Designing a minibinder against an Acinetobacter lipase

Target, an Acinetobacter lipase (possibly a single domain of it): MLLVDSAGVYQSANTPYLKDTTQLKDLVVRKTGDFDKLMNLVMQSPPFIPVELRVAQEKLMIQQSANTYKMVEQLVTMSKLYTPDSFALIARGLEQPVFIVWGKQDKIINVEAAYELKNLLKNAEPPLILEGIGHMPILEAEQLMVQPYLKFLQKIK

Starting binder: MREEMRKFFEEALRMLKEFIKNSDGEGKKKAKQIEEMLNHYYKKGNFSMLKFAYQFFEQLKRSR

The two are predicted to dock like this:
């Protein structure tokens, strides 16, 4: 199993979004300028996207903001079904091998959650912590993950 | 995986270049920016961003 900046209910809740999941509603792109703010929040080094494509993406997200709000409300409701203790009980029940990757500068789900997950899981390797990477390592630095993940897969044949 | 990314890139680029040939105005401008983005992420070896760049092409095709 591969976990990358994984959602959960953590004792190590050190960001506004972990302390109060209703704050996730503030991340919905609703007006001009919101897309760039979101990209700068979720990624340490936002990727290259040509200007006309960024403008188009923002307009689309604004048009879909009501649907995005609905999805965020469902996520908030789901998050309130758990406590750190009940989440930990579920995590301790996982028997399969787990590979954990986390951006060190993740501002949505703080990096301490990676170490908390490692300590809860029966069969997890030490987390791969990526310096200079935020909440989206697959988009920000996919190439840094490929070889370590392939090595993990070879171990668990 | 590298071969899968190369095949995806080559097919996406082929379709996009055909689109550019048959386009003008803002559609052509956006398509050229999508090509720039595809080339950038193929060169970097970032398959996730390559797929993301392709989604802009899908949007462009639907806006006709």
């Amino acid at each position: 199993m591969l976990l990358v900046d994984s959602a959960g209910v953590y004792q190590s809740a050190n960001t506004p979004y972990l302390k109060d999941t209703t704050q996730l509603k503030d991340l919905v792109v609703r007006k001009t300028g919101d897309f760039d703010k979101l990209m700068n929040l979720v990624m340490q080094s936002p990727p290259f996207i040509p200007v006309e494509l960024r403008v188009a993406q923002e307009k689309l997200m604004i048009q879909q903001s009501a649907n995005t709000y609905k999805m965020v409300e469902q996520l908030v409701t789901m998050s309130k079904l758990y406590t750190p203790d009940s989440f930990a009980l579920i995590a301790r029940g996982l028997e399969q091998p787990v590979f954990i990757v986390w951006g060190k500068q993740d501002k949505i789900i703080n990096v301490e959650a990676a170490y908390e997950l490692k300590n809860l899981l029966k069969n997890a390797e030490p987390p791969l912590i990526l310096e200079g990477i935020g909440h989206m390592p697959i988009l920000e630095a996919e190439q840094l993950m490929v070889q370590p993940y392939l090595k993990f897969l070879q171990k668990i044949k | 995986m590298r071969e899968e990314m190369r095949k995806f890139f080559e097919e996406a680029l082929r379709m996009l270049k055909e689109f550019i040939k048959n386009s003008d105005g803002e559609g052509k401008k956006k398509a050229k920016q999508i090509e720039e983005m595809l080339n950038h992420y193929y060169k970097k070896g970032n398959f996730s961003m390559l797929k993301f760049a392709y989604q802009f092409f899908e949007q462009l095709k639907r806006s006709r």

All structures and binding outcomes here are computed, and none has been checked by experiment.

Round 1 makes the swaps G45N and N46M in a binder loop. When they are modelled, the complex is about as stable as before. N45 adds a backbone hydrogen bond to target Q143, while M46, like the asparagine it replaces, only grazes the target around L139 and E142. The starting binder remains the parent sequence.

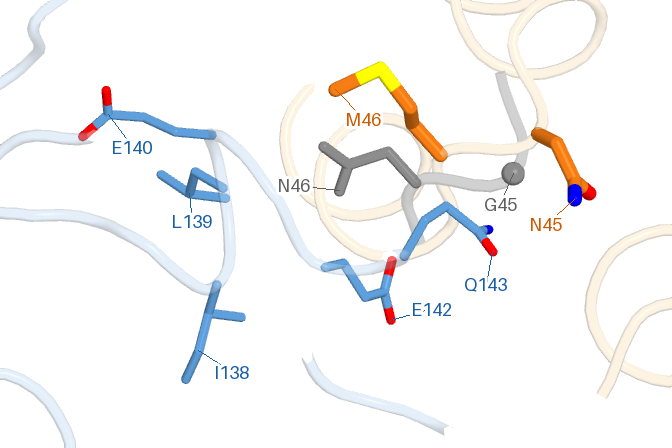
G45N and N46M near target I138 to Q143, with old side chains in gray, new ones in orange and target residues in blue. Dashes in these pictures mark polar contacts in a single prediction; the discussion ignores those that don't recur across predictions.

In round 2, if H40Y is introduced in the binder's second helix, the predicted verdict for binding is no change. Histidine and tyrosine both rest against target F48, so one flat ring seems to serve as well as the other. The swap is not kept.

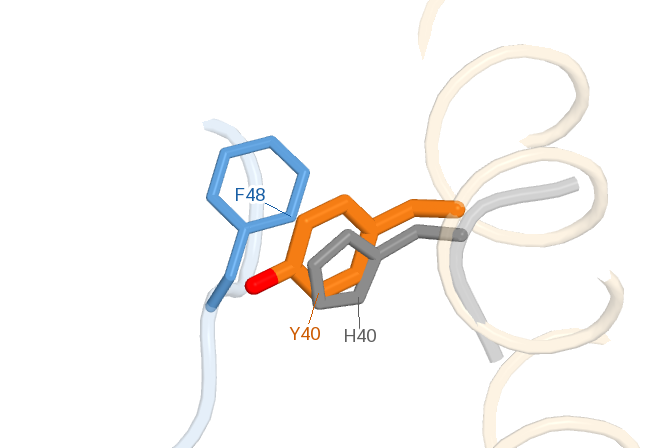
H40Y beside target F48.

With S48A, in the third helix, the round 3 binder is predicted to hold the target about as firmly. The hydrogen bond to target E142 comes from the binder's backbone, so it survives the swap. Alanine also touches target I138 and E142, to no evident benefit, and the parent sequence stays.

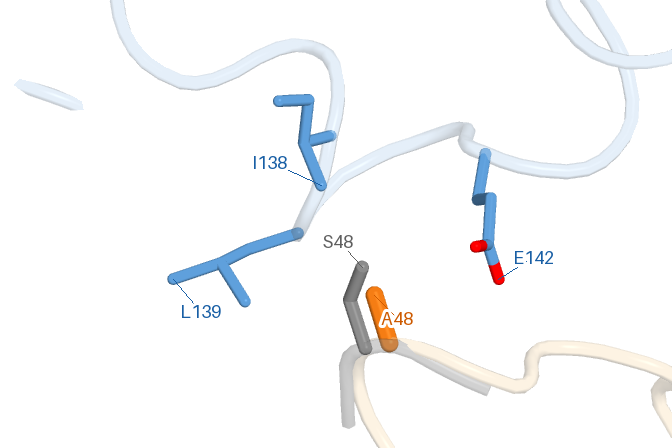
S48A with target I138, L139 and E142.

When N46R is modelled in round 4, the complex is stabilized. Where asparagine only brushed the target, arginine forms a salt bridge with target E142 and hydrogen bonds to Q143 and the backbone of I138 and L139. Its long reach and positively charged tip, which can donate several hydrogen bonds at once, likely suit this cluster of oxygen atoms. Binder F52 also gains contact with target L139. This design becomes the parent sequence.

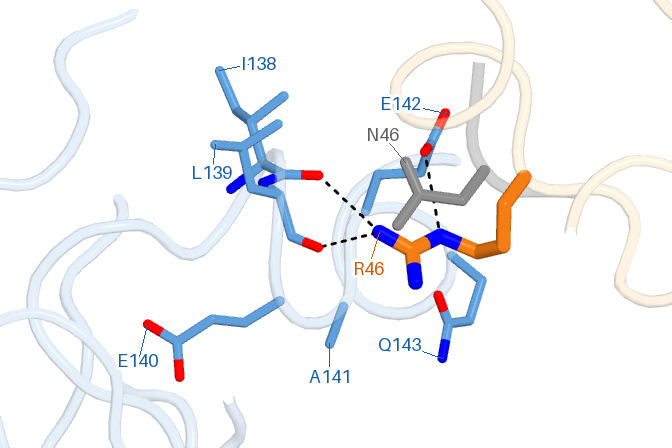
N46R with target I138 to Q143.

In round 5, if F47M, S48A and Q59R are introduced in the third helix, the predicted verdict is improvement. Binder position 47 still only skims target E142. A48 keeps its backbone bond to E142 but gives up the hydrogen bonds that serine's hydroxyl makes in this parent. R59, like glutamine, bonds to target Q57 and lies against L60. These contacts do not explain the gain, and no single swap can be credited. All three carry forward.

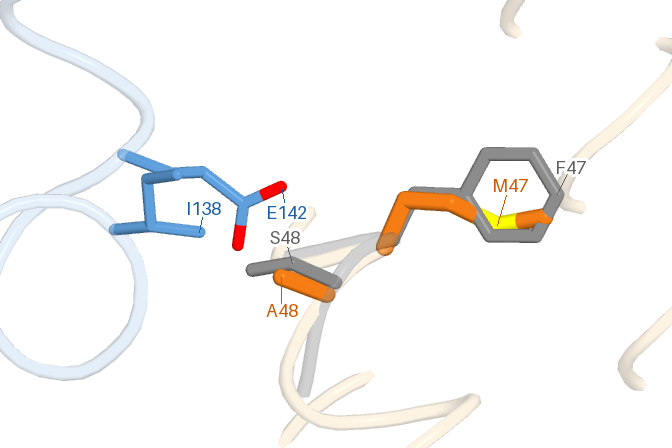
S48A and F47M near target I138 and E142.

With Y41E in the second helix and F56V in the third, the round 6 binder is predicted to hold the target far less firmly, and it has no reliable placement. In the parent sequence, Y41 leans on target F48 and bonds to its backbone, while F56 covers target I49, L53 and Q57. A charged glutamate and a small valine probably fit this largely nonpolar surface poorly, though their effects cannot be separated. Both are discarded.

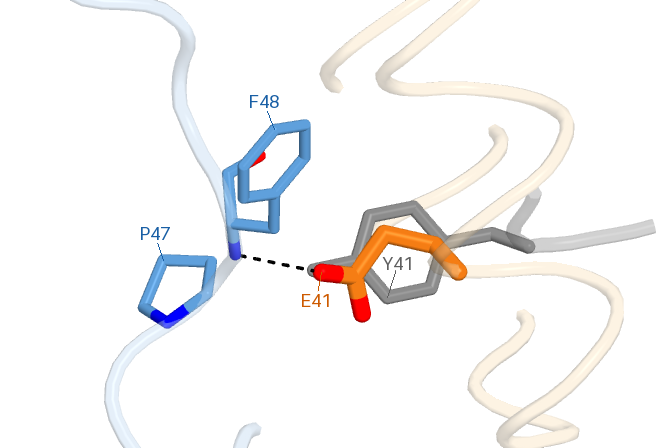
Y41E with target P47 and F48.

When H40Y is modelled on the current parent sequence in round 7, the complex is essentially unaffected. Tyrosine again takes over histidine's contact with target F48 and adds no other. The binder keeps H40.

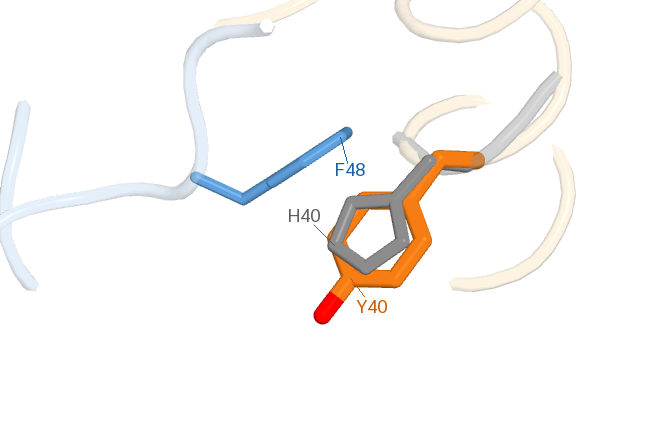
H40Y next to target F48.

In round 8, if R46Q is introduced, the predicted verdict is severe impairment, and the binder's position becomes uncertain. Glutamine can donate hydrogen bonds, but it is shorter than arginine and uncharged. It cannot form the salt bridge with target E142 and probably cannot bond to I138, L139 and Q143 all at once. R46 stays.

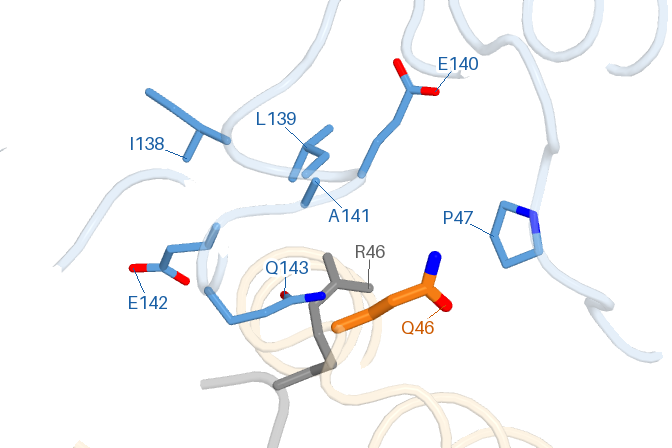
R46Q with target P47 and I138 to Q143.

With H40Y, R46I and R59K, the round 9 binder is predicted to hold the target much more weakly, with no dependable binding geometry. Isoleucine offers none of R46's polar bonds, and lysine may not reproduce R59's bond to target Q57. Since H40Y is neutral alone and R46Q is damaging alone, the loss of R46 is the likeliest cause. None of the swaps is kept.

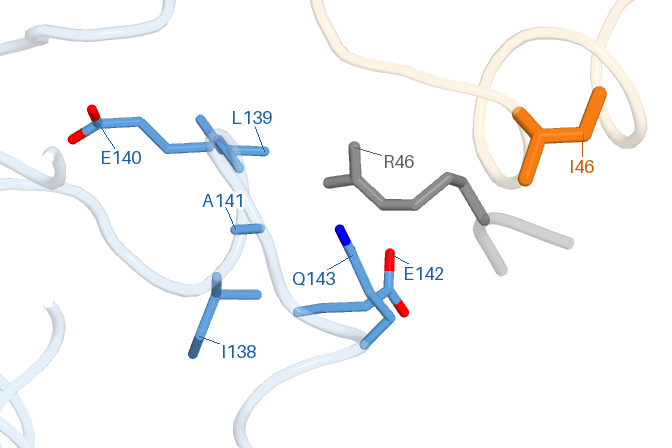
R46I, laid onto the parent's pose, with target I138 to Q143.

When R46K and F56M are modelled in round 10, the complex is destabilized. Lysine keeps the positive charge yet makes only glancing contact with target E140, E142 and Q143, which suggests that charge alone cannot replace arginine. M56 retains target L53 but loses I49 and Q57, although binder M37 picks up I49 and L53. Either swap could contribute, and the parent sequence stands.

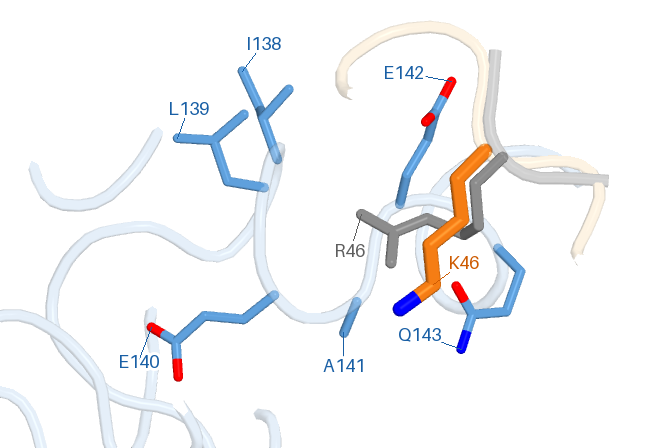
R46K with target I138 to Q143.

In round 11, if H40R is introduced, the predicted verdict is severe impairment, and the model cannot place the binder with confidence. Histidine and tyrosine both sit against target F48, so a flexible, charged side chain may be a poor substitute for a ring there. Without a trustworthy structure, that reason is tentative. The swap is dropped.

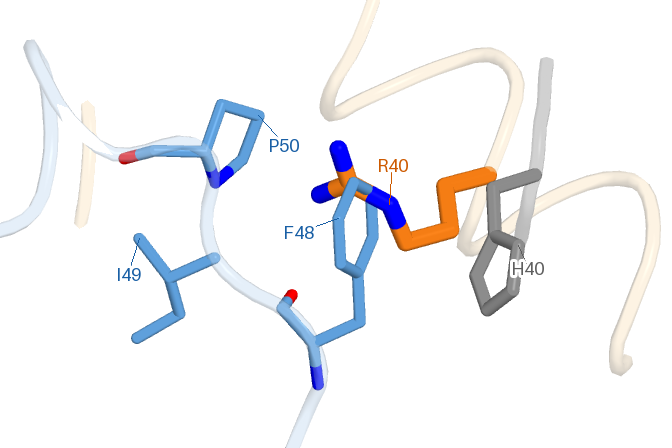
H40R, laid onto the parent's pose, with target F48, I49 and P50.

With K30L and Q33A in the second helix, the round 12 binder is predicted to hold the target more firmly. Lysine touched only target L53, whereas leucine spreads across E52, L53 and A56. Alanine stays against target P50, E52 and L53 but gives up glutamine's bond to the E52 backbone. Binder M37 and F52 regain target I49 and L139, respectively. Meanwhile binder K29 loses its salt bridge to target E52, R46 its bond to Q143, and F56 its contact with Q57. Closer nonpolar packing seems to outweigh these losses, and the pair enters the parent sequence together.

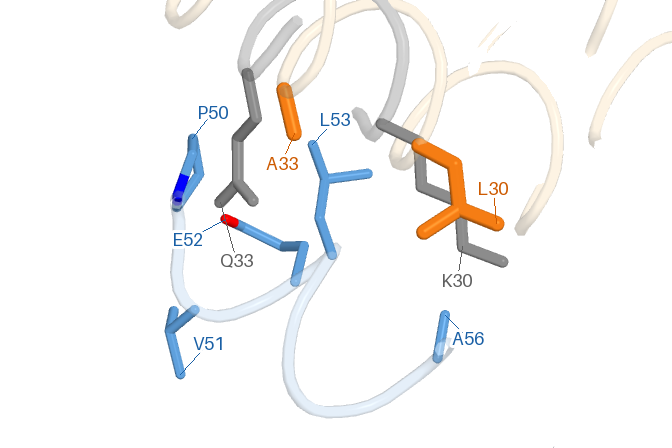
Q33A and K30L with target P50, E52, L53 and A56.

When H40Y is modelled on this new parent in round 13, the complex is about as stable as before. Either ring still meets only target F48, and H40 is retained.

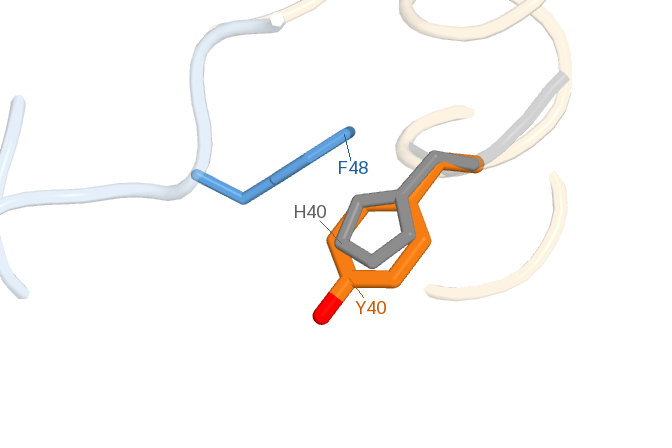
H40Y alongside target F48.

In round 14, if R46Y is introduced, the predicted verdict is severe impairment. Tyrosine lies against target Q143, but the salt bridge to E142 and the bonds to the I138 and L139 backbone vanish. Binder L30 and F52 also lose target L53 and L139, respectively. A bulky, neutral ring appears unable to do arginine's job, and it is not adopted.

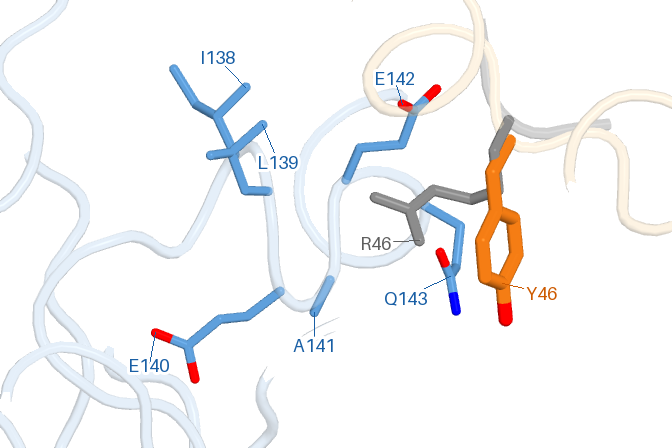
R46Y with target I138 to Q143.

With A33H, R46K and F56Q, the round 15 binder is predicted to hold the target far less firmly. H33 keeps alanine's contacts and adds a hydrogen bond to target E52. However, K46 only brushes target E142 and Q143, and polar Q56 leaves target I49 and L53, merely grazing Q57. Weakening both patches probably overwhelms any benefit of the new bond. The parent sequence is unchanged.

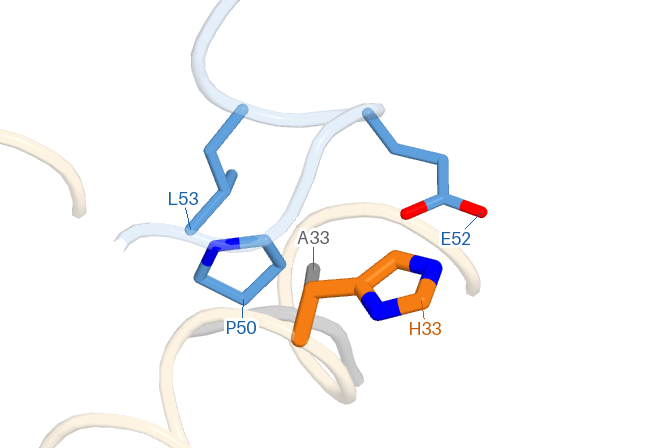
A33H with target P50, E52 and L53.

When I34V, E36I and R46N are modelled in round 16, the complex is strongly destabilized. In the second helix, V34 still touches target L53, and I36 keeps the contact with F48 while removing a negative charge near E52. N46 returns to its faint contact with target L139 and E142, so the missing arginine bonds are the most plausible cause. These swaps are set aside.

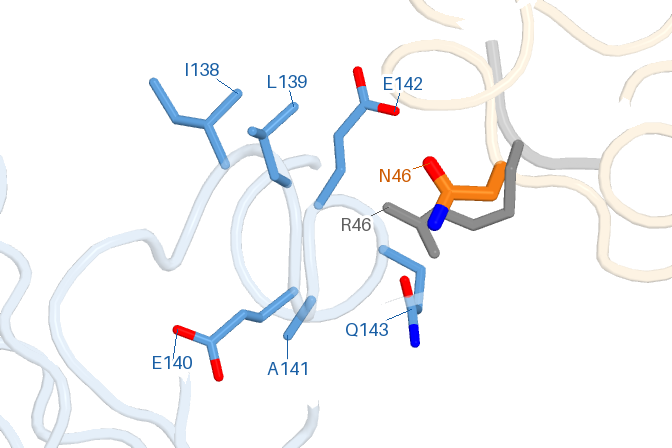
R46N with target I138 to Q143.

In round 17, if K29F, L30A and R46M are introduced, the predicted verdict is severe impairment, with no credible docked structure. K29F changes a side chain lying on target E52, L30A shortens the one spanning E52, L53 and A56, and methionine has length but lacks arginine's polar tip. The damage fits the other replacements of R46, though all three swaps may share in it. None carries forward.

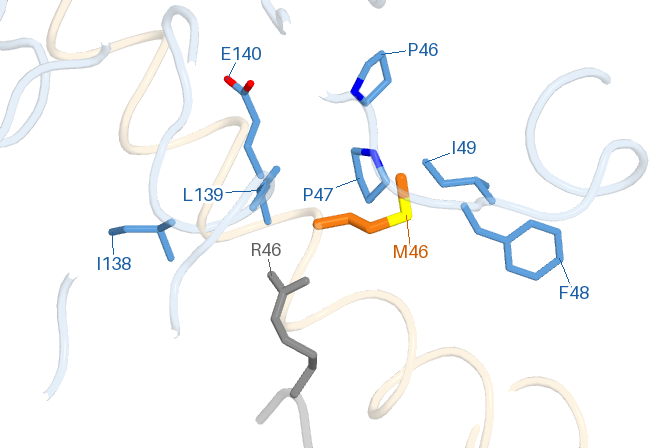
R46M, laid onto the parent's pose, with target P46 to I49 and I138 to E140.

With I34V and E36A, the round 18 binder is predicted to hold the target about as firmly. Valine preserves the contact with target L53. Alanine gives up target F48 but also removes the like charge near E52, and those effects may cancel. This further points to R46N as the problem in round 16. The parent sequence stays.

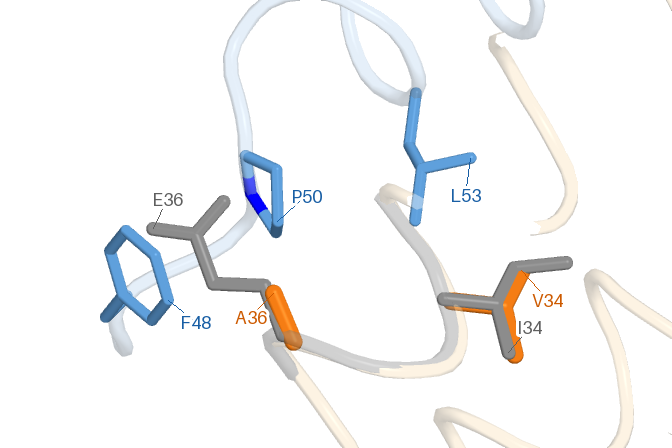
I34V and E36A with target F48, P50 and L53.

When H40N and R46Q are modelled in round 19, the complex is strongly destabilized. N40 has no lasting contact with target F48, and Q46 only skims target E142 and Q143. R46Q was very damaging alone on an earlier parent, so the cost of H40N is unclear. Neither is kept.

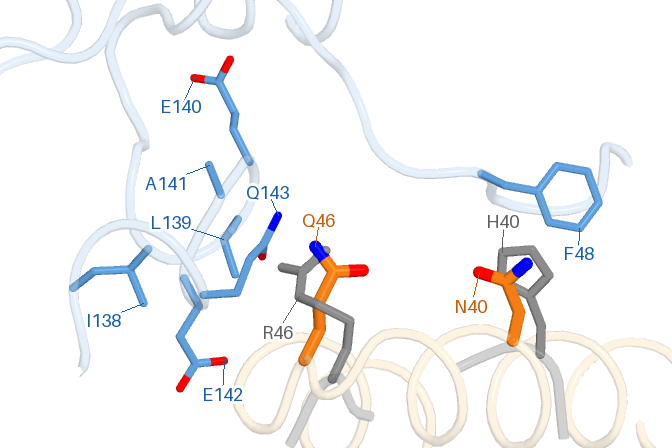
R46Q and H40N with target F48 and I138 to Q143.

The best design comes from round 12 and carries K30L, Q33A, N46R, F47M, S48A and Q59R. It has a confidently modelled interface and is predicted to bind far better than the starting binder.

Final binder: MREEMRKFFEEALRMLKEFIKNSDGEGKKLAKAIEEMLNHYYKKGRMAMLKFAYQFFERLKRSR

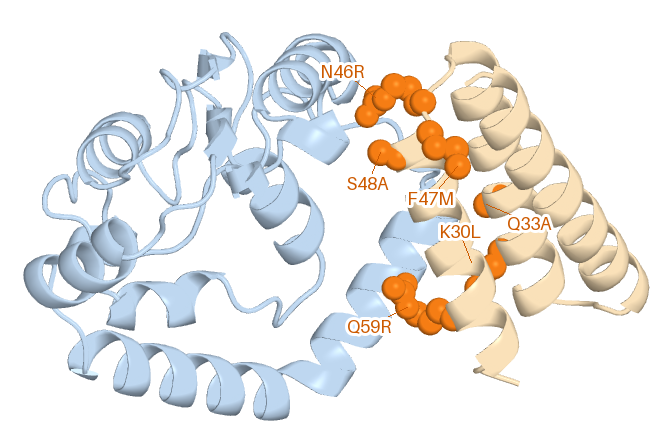
The whole final complex, with the target in pale blue, the binder in pale orange and side chains that differ from the start as orange spheres.

The predictions favor a binder that engages two patches. At target I138 to E142, they call for arginine at binder position 46, pairing with E142 and bonding to the backbone of I138 and L139. Every design that replaces this arginine fares worse, including those with lysine. Nearby, binder A48 bonds to target E142 through its backbone, and binder M49 and F52 cover target L139.

Along target F48 to A56, the predictions favor mostly nonpolar side chains: the binder's L30 and A33 as a pair, isoleucine or valine at 34, M37, and the aromatic Y41 and F56, although those two are only ever changed alongside other swaps. Binder position 40 accepts histidine or tyrosine against target F48, and position 36 appears tolerant. Binder R59 reaches target Q57 and L60, but its own contribution is not isolated. The changes to avoid are losing R46, placing arginine at 40 and, less certainly, trading the rings at 41 and 56 for smaller or polar side chains.